Researcher: The target is the toxin RelE from Erysipelotrichales, possibly just one domain of it: MNWDYVLTEEAKKDFKKMDGTQKQIVLAMLEKLRINPLPKFKGGYGIPLGNDTTTGNLSTYLKLKARGFGIRIVYELIEEDGISKVIVIGMREDKKVYKQAVKRIRQQKAD

The starting design is a 65-residue minibinder: NNGLTLEEQKEQAKRRIIALVKLIQRLDRLMDAIPGRKSRRYQRYARMRHRASVMIIALWQRYFD

Predicted starting complex, target first:
Amino acid sequence: MNWDYVLTEEAKKDFKKMDGTQKQIVLAMLEKLRINPLPKFKGGYGIPLGNDTTTGNLSTYLKLKARGFGIRIVYELIEEDGISKVIVIGMREDKKVYKQAVKRIRQQKAD
Amino acid sequence: NNGLTLEEQKEQAKRRIIALVKLIQRLDRLMDAIPGRKSRRYQRYARMRHRASVMIIALWQRYFD
């Protein structure tokens, strides 16, 4: 399976707000999604969001962390298409990035 | 190894990761300009890109995961 990623329009805006060094670190994090976006228990780099969601079965939503750089990425894994859809790129504390991701996910589901 | 603290090793690794990202961006531009994915030149750039990507992840796992 060849893996790739796409950014939502909101995630593109998140990326554009970052400075040059932050952009480079984000691009390095996104290479993990081209190599293996599966959850860690399947040998990939993704950390599942299952415990932090209120919207039912969200096992296809995962995150990447860059602990030394304070960057978080939340993505949806569309495994059948081999695509990771990047939902949030944030420099904020984990809870704020998570709340933003949940809000964006709920907006997509509402229509 | 002698003469570098862990923090200095992490800073060096950060600089190497950034350099590899810039290389990947350059390789992506070069590959986009080649009108055939089967050409020897395209495939050479693709192999270079793959090696760079693997190295980024190895450095990341060693120092930042």

How does it sit on the target?

Modeller: Every structure and outcome here comes from computational prediction, and none from measurement. The binder lays two helices against a target helix. From binder helix 1, I18, V21, I24 and Q25 cover target Q24, L27, A28 and E31, while K14 reaches target loop residue F69. From helix 2, R49 forms a salt bridge and S53 a hydrogen bond with target E31, and I56, I57 and W60 supply nonpolar packing. In the binder's tail, F64 touches target F69 and D65 pairs with target K32.

Researcher: The first round makes V21I/K22R/I56F in the binder. V21 rests against target Q24, L27 and A28, K22 grazes Q24, and I56 meets A28. What happens?

Modeller: The combination is predicted to be severely damaging, and no reliable pose emerges. Larger side chains at 21 and 56 may crowd the close approach to target A28, but their effects cannot be separated here.

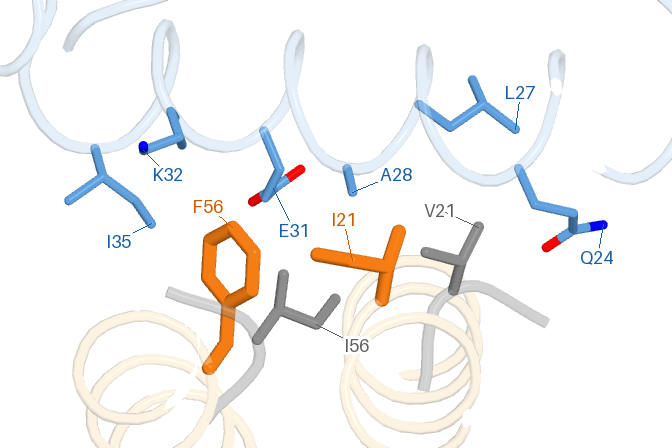
V21I and I56F with target Q24, L27, A28, E31, K32 and I35; in close-ups, old side chains are gray, new ones orange and target residues blue. Here and below, any dashes link polar atoms that lie close in one sampled model; some don't hold up in repeat predictions, and the text doesn't count them.

Researcher: What about K22H/S53H/W60D? S53 bonds to target E31, and W60 spreads over target I25, A28, M29, K32, A66 and F69.

Modeller: Heavily damaging, by the prediction, with the binder no longer placed confidently. Aspartate would bring charge onto a largely nonpolar patch, though the other substitutions may contribute.

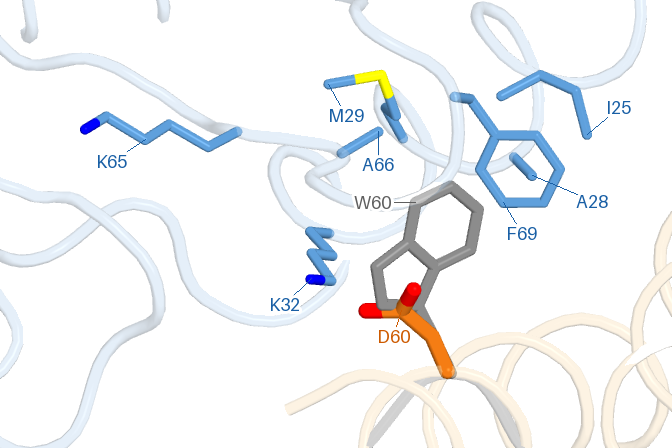
W60D, with the variant laid onto the earlier pose, among target I25, A28, M29, K32, A66 and F69.

Researcher: And K22H alone, replacing the helix 1 lysine that skims target Q24?

Modeller: It is predicted to be damaging, so the start remains the working design. Histidine also only brushes Q24, and the contacts do not explain the loss.

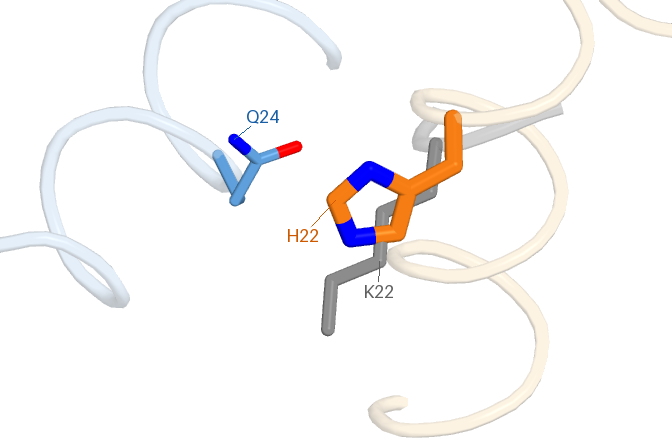
K22H beside target Q24.

Researcher: Next is V21Y/S53N/I56F. V21 and I56 both lie against target A28, and S53 bonds to target E31.

Modeller: This is predicted to be very damaging and leaves no trustworthy pose. Aromatic rings may be too bulky around A28, although the asparagine could matter too.

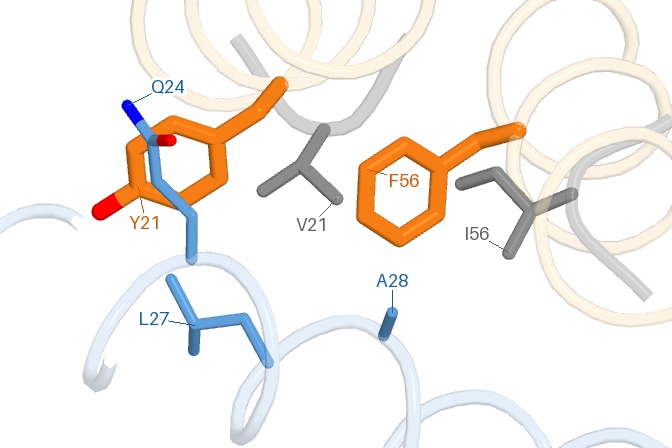
V21Y and I56F with target Q24, L27 and A28.

Researcher: How does V21I fare by itself, where valine nestles among target Q24, L27 and A28?

Modeller: It is predicted to be severely damaging, again without a dependable pose. Isoleucine adds just one carbon, which suggests very little spare room where these helices meet.

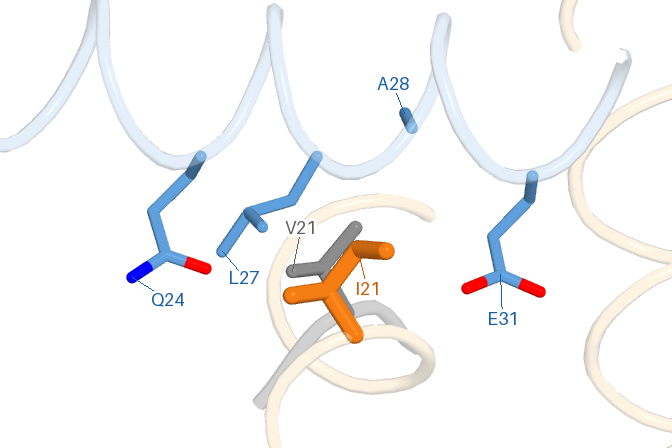
V21I with target Q24, L27, A28 and E31.

Researcher: Now K22H/H50R/V54L. K22 grazes target Q24, while H50 and V54 on helix 2 have no lasting target contact.

Modeller: This set is predicted to be advantageous and becomes the working design. H22 settles against target Q24, and R50 and L54 both reach target I35, while binder W60 loses touch with target K32. Since K22H alone is damaging, longer side chains covering the nonpolar I35 are a plausible source of the gain, but neither substitution is isolated.

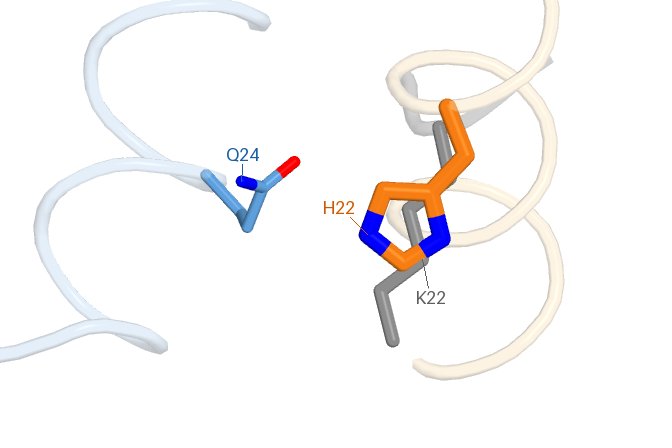
K22H next to target Q24.

Researcher: What does Q12R do? That helix 1 glutamine has no steady partner on the target.

Modeller: It is predicted to be tolerated, with essentially no change, and is not kept. Arginine finds no partner either, presumably because the position lies outside the interface.

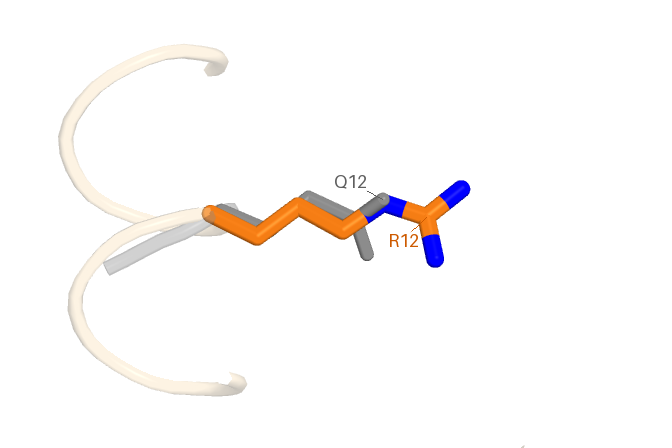
Q12R, with no target residue close enough to be drawn.

Researcher: Then W60L, on helix 2. The tryptophan now covers target I25, A28, M29, A66 and F69.

Modeller: The substitution is predicted to be strongly advantageous, and it joins the working design. Leucine fits against target A28, M29 and K32. Nearby, binder Q61 gains a hydrogen bond to target K32, binder F64 forms a backbone-to-backbone hydrogen bond with target R67, and binder D65 switches its salt bridge from target K32 to K40. A smaller nonpolar side chain probably lets the helix end and tail seat better.

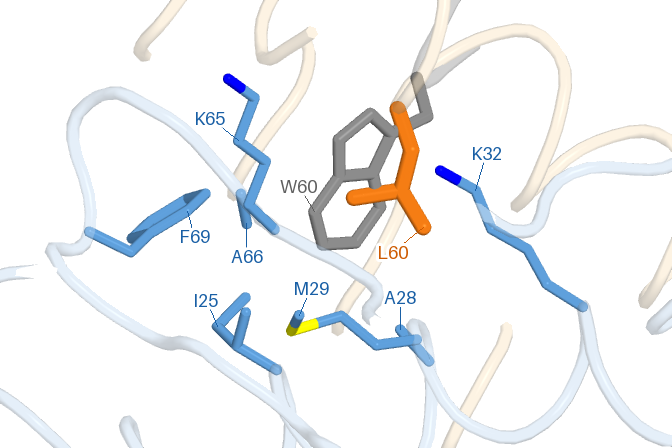
W60L among target I25, A28, M29, K32, A66 and F69.

Researcher: And L60M, replacing that leucine against target A28, M29 and K32?

Modeller: Methionine is predicted to be tolerated, about level with leucine, which stays. It keeps target A28 and M29. Binder F64 gains packing and a backbone hydrogen bond with target G68, Q61 loses its bond to target K32, and D65 returns from target K40 to K32. These exchanges may roughly cancel.

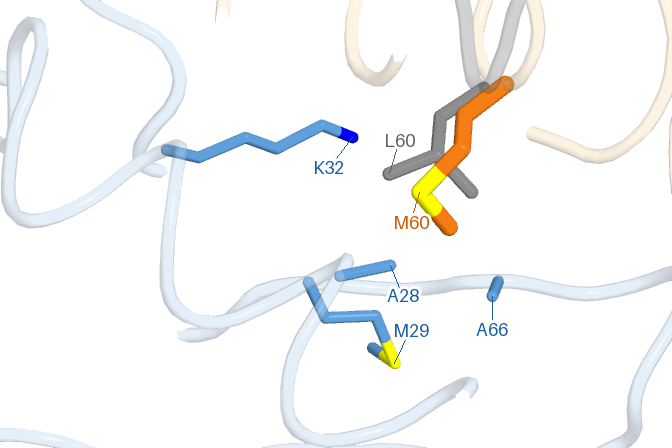
L60M with target A28, M29, K32 and A66.

Researcher: What of I18Y/S53H/F64M? I18 touches target Q24, S53 meets target E31 and I35, and F64 contacts target R67 and F69.

Modeller: Together they are predicted to be highly damaging, and the binder shifts. Y18 lies against target T21 and F69, H53 against target L27, A28 and E31, and M64 against target A66, keeping the R67 backbone bond. Helix 1 gains contacts with target T21, G68 and F69, but its V21 leaves target L27 and A28, and its I24 leaves E31. Added bulk at 18 or 53 may displace it.

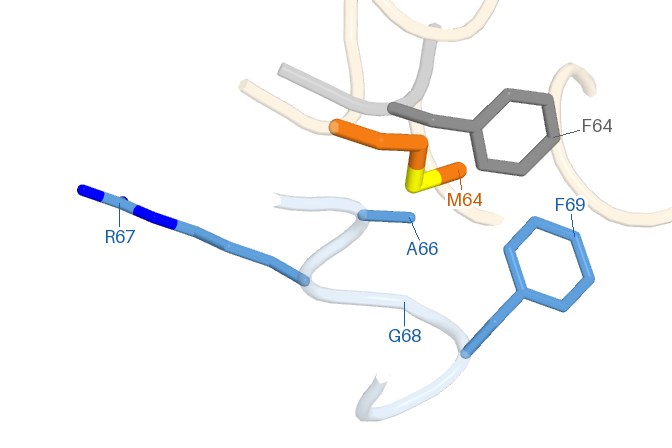
F64M with target A66, R67, G68 and F69.

Researcher: Next, R49Q. This helix 2 arginine pairs with target E31, and also lies against the similarly charged target R34.

Modeller: The prediction is that this is greatly damaging. Glutamine holds no stable contact, and the binder slides. Its K14 bonds to the target G68 backbone, I17 meets target F69, V21 trades target L27 and A28 for T21, and I18 leaves target Q24. The salt bridge probably anchors the pose, outweighing any repulsion from R34.

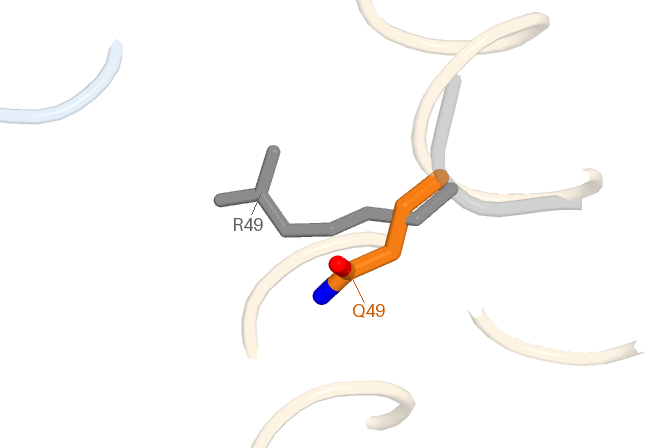
R49Q, with the old binder laid onto the new pose and no target residue near enough to draw.

Researcher: How about Q61R? Q61, late in helix 2, hydrogen-bonds to target K32 and leans on target Y45.

Modeller: It is predicted to be tolerated, making little difference, and is not adopted. Arginine keeps the Y45 contact without the K32 bond, so that bond appears dispensable.

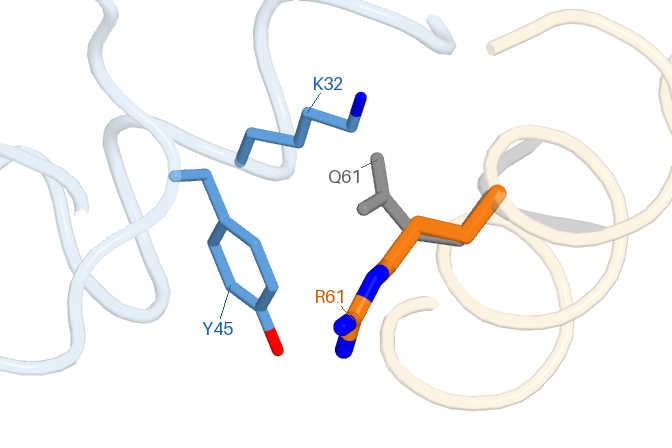
Q61R with target K32 and Y45.

Researcher: And R49H, at the arginine that contacts target E31 and R34?

Modeller: Histidine is predicted to be severely damaging. It finds no lasting contact, and the binder slides as it does with glutamine. Being shorter and mostly uncharged, it probably cannot replace the salt bridge.

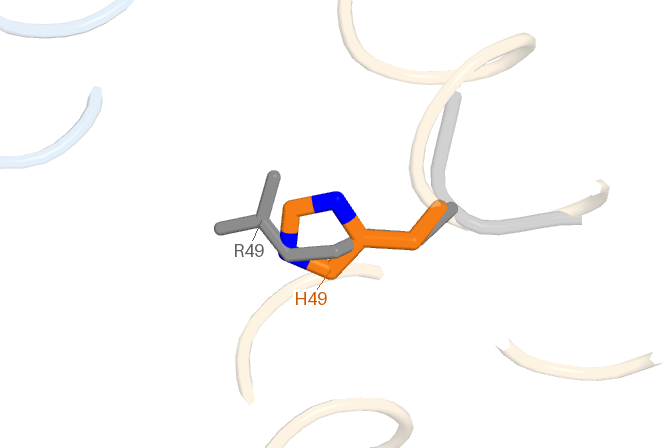
R49H, with the old binder laid onto the new pose and no target residue within drawing range.

Researcher: Now K14L/V21S/S53N. K14 touches target F69, V21 target L27 and A28, and S53 target E31 and I35.

Modeller: This round is predicted to be very damaging, with no convincing placement of the binder. Serine may give up valine's snug nonpolar fit, but no single substitution can be blamed.

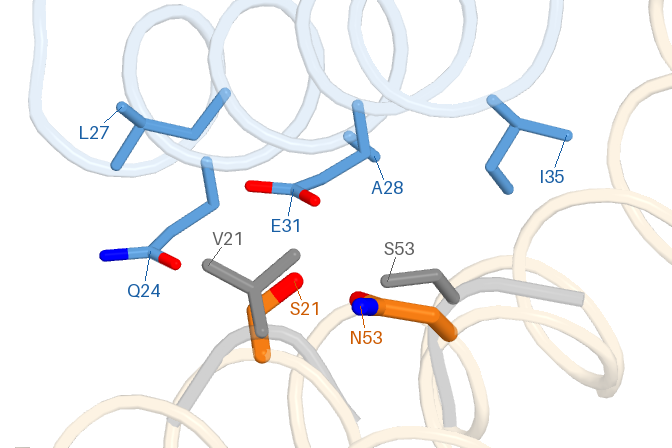
S53N and V21S with target Q24, L27, A28, E31 and I35.

Researcher: What happens with S53D, where serine bonds to target E31 and touches I35?

Modeller: Aspartate is predicted to be strongly damaging. Its negative charge sits close to E31, and helix 1 moves off target Q24, L27 and A28 toward T21, G68 and F69. Repulsion between the carboxylates is the likely cause.

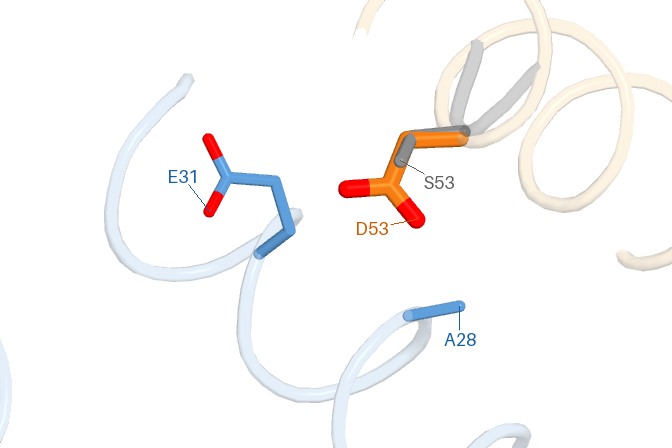
S53D near target A28 and E31, with the old binder laid onto the new pose.

Researcher: Then K14I/R26I/I57V. K14 rests on target F69, R26 on helix 1 has no steady contact, and I57 sits among target K32, I35 and Y45.

Modeller: These are predicted to be tolerated, without clear gain, so the working design stands. I14 still meets F69, and V57 keeps isoleucine's partners and adds target E31, while binder S53 loses its packing with E31 and I35. Preserved packing at 14 and 57 may explain the even result.

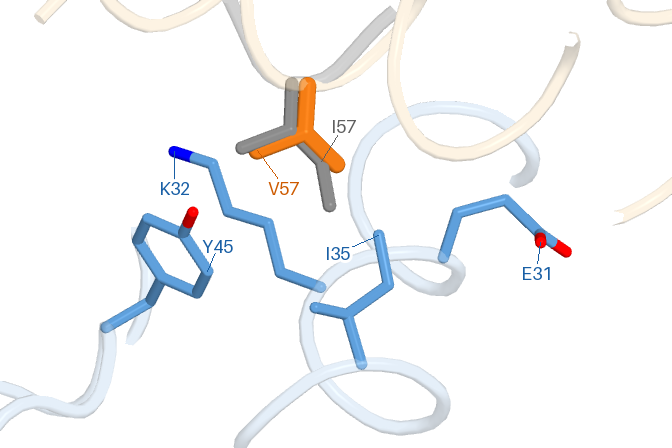
I57V with target E31, K32, I35 and Y45.

Researcher: What about T5S/S53A/Q61E? T5 is in a loop with no regular target contact, while S53 and Q61 hydrogen-bond to target E31 and K32 respectively.

Modeller: The trio is predicted to be tolerated, roughly neutral, and is not carried forward. S5 stays free, A53 lies against target E31 and I35 without the hydrogen bond, and E61 touches target Y45 and forms a salt bridge with K32. That bridge might offset the lost bond, or neither may matter much.

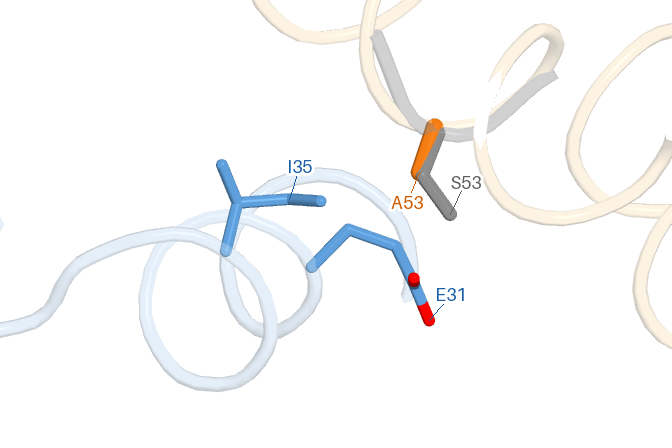
S53A with target E31 and I35.

Researcher: And T5S/H22K/S53A? T5 and S53 start as before, and H22 now only grazes target Q24.

Modeller: Also predicted to be tolerated, leaving the working design unchanged. S5 remains free, K22 brushes Q24, and A53 again meets target E31 and I35. With no new salt bridge to compensate, small size seems to matter more at 53 than the hydrogen bond.

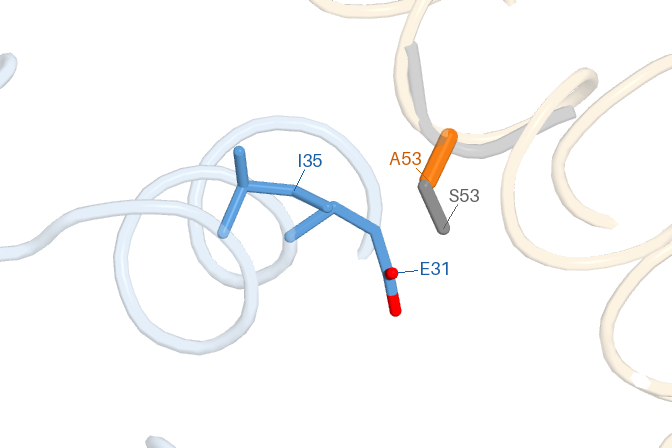
S53A beside target E31 and I35.

Researcher: Which design is best overall?

Modeller: The one carrying K22H/H50R/V54L/W60L, predicted to be far better than the start, with a confidently modelled interface: NNGLTLEEQKEQAKRRIIALVHLIQRLDRLMDAIPGRKSRRYQRYARMRRRASLMIIALLQRYFD

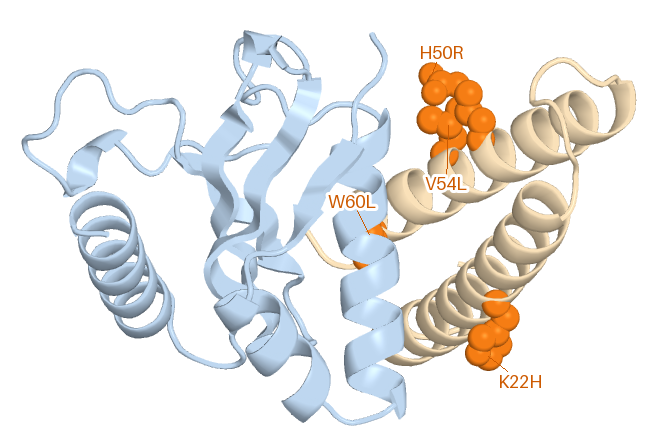
The whole final complex, with the target pale blue, the binder pale orange and side chains that differ from the start as orange spheres.

Researcher: So what does this target want from a binder?

Modeller: The predictions favor close nonpolar packing along the target helix from L27 to I35, with a salt bridge to its E31. On the binder, that means valine at 21, arginine at 49, a small serine or alanine at 53, and leucine or methionine rather than tryptophan at 60. R50 and L54 over target I35 are favored as part of a group. I56 and I57 complete the packing, and the tail's F64 lies along target R67 and F69.

Binder positions 12 and 61 accept the substitutions tried, as do 5, 14, 26 and 57 within certain combinations. The predictions argue against extra bulk at 21, losing the arginine at 49, and a negative charge at 53 beside target E31.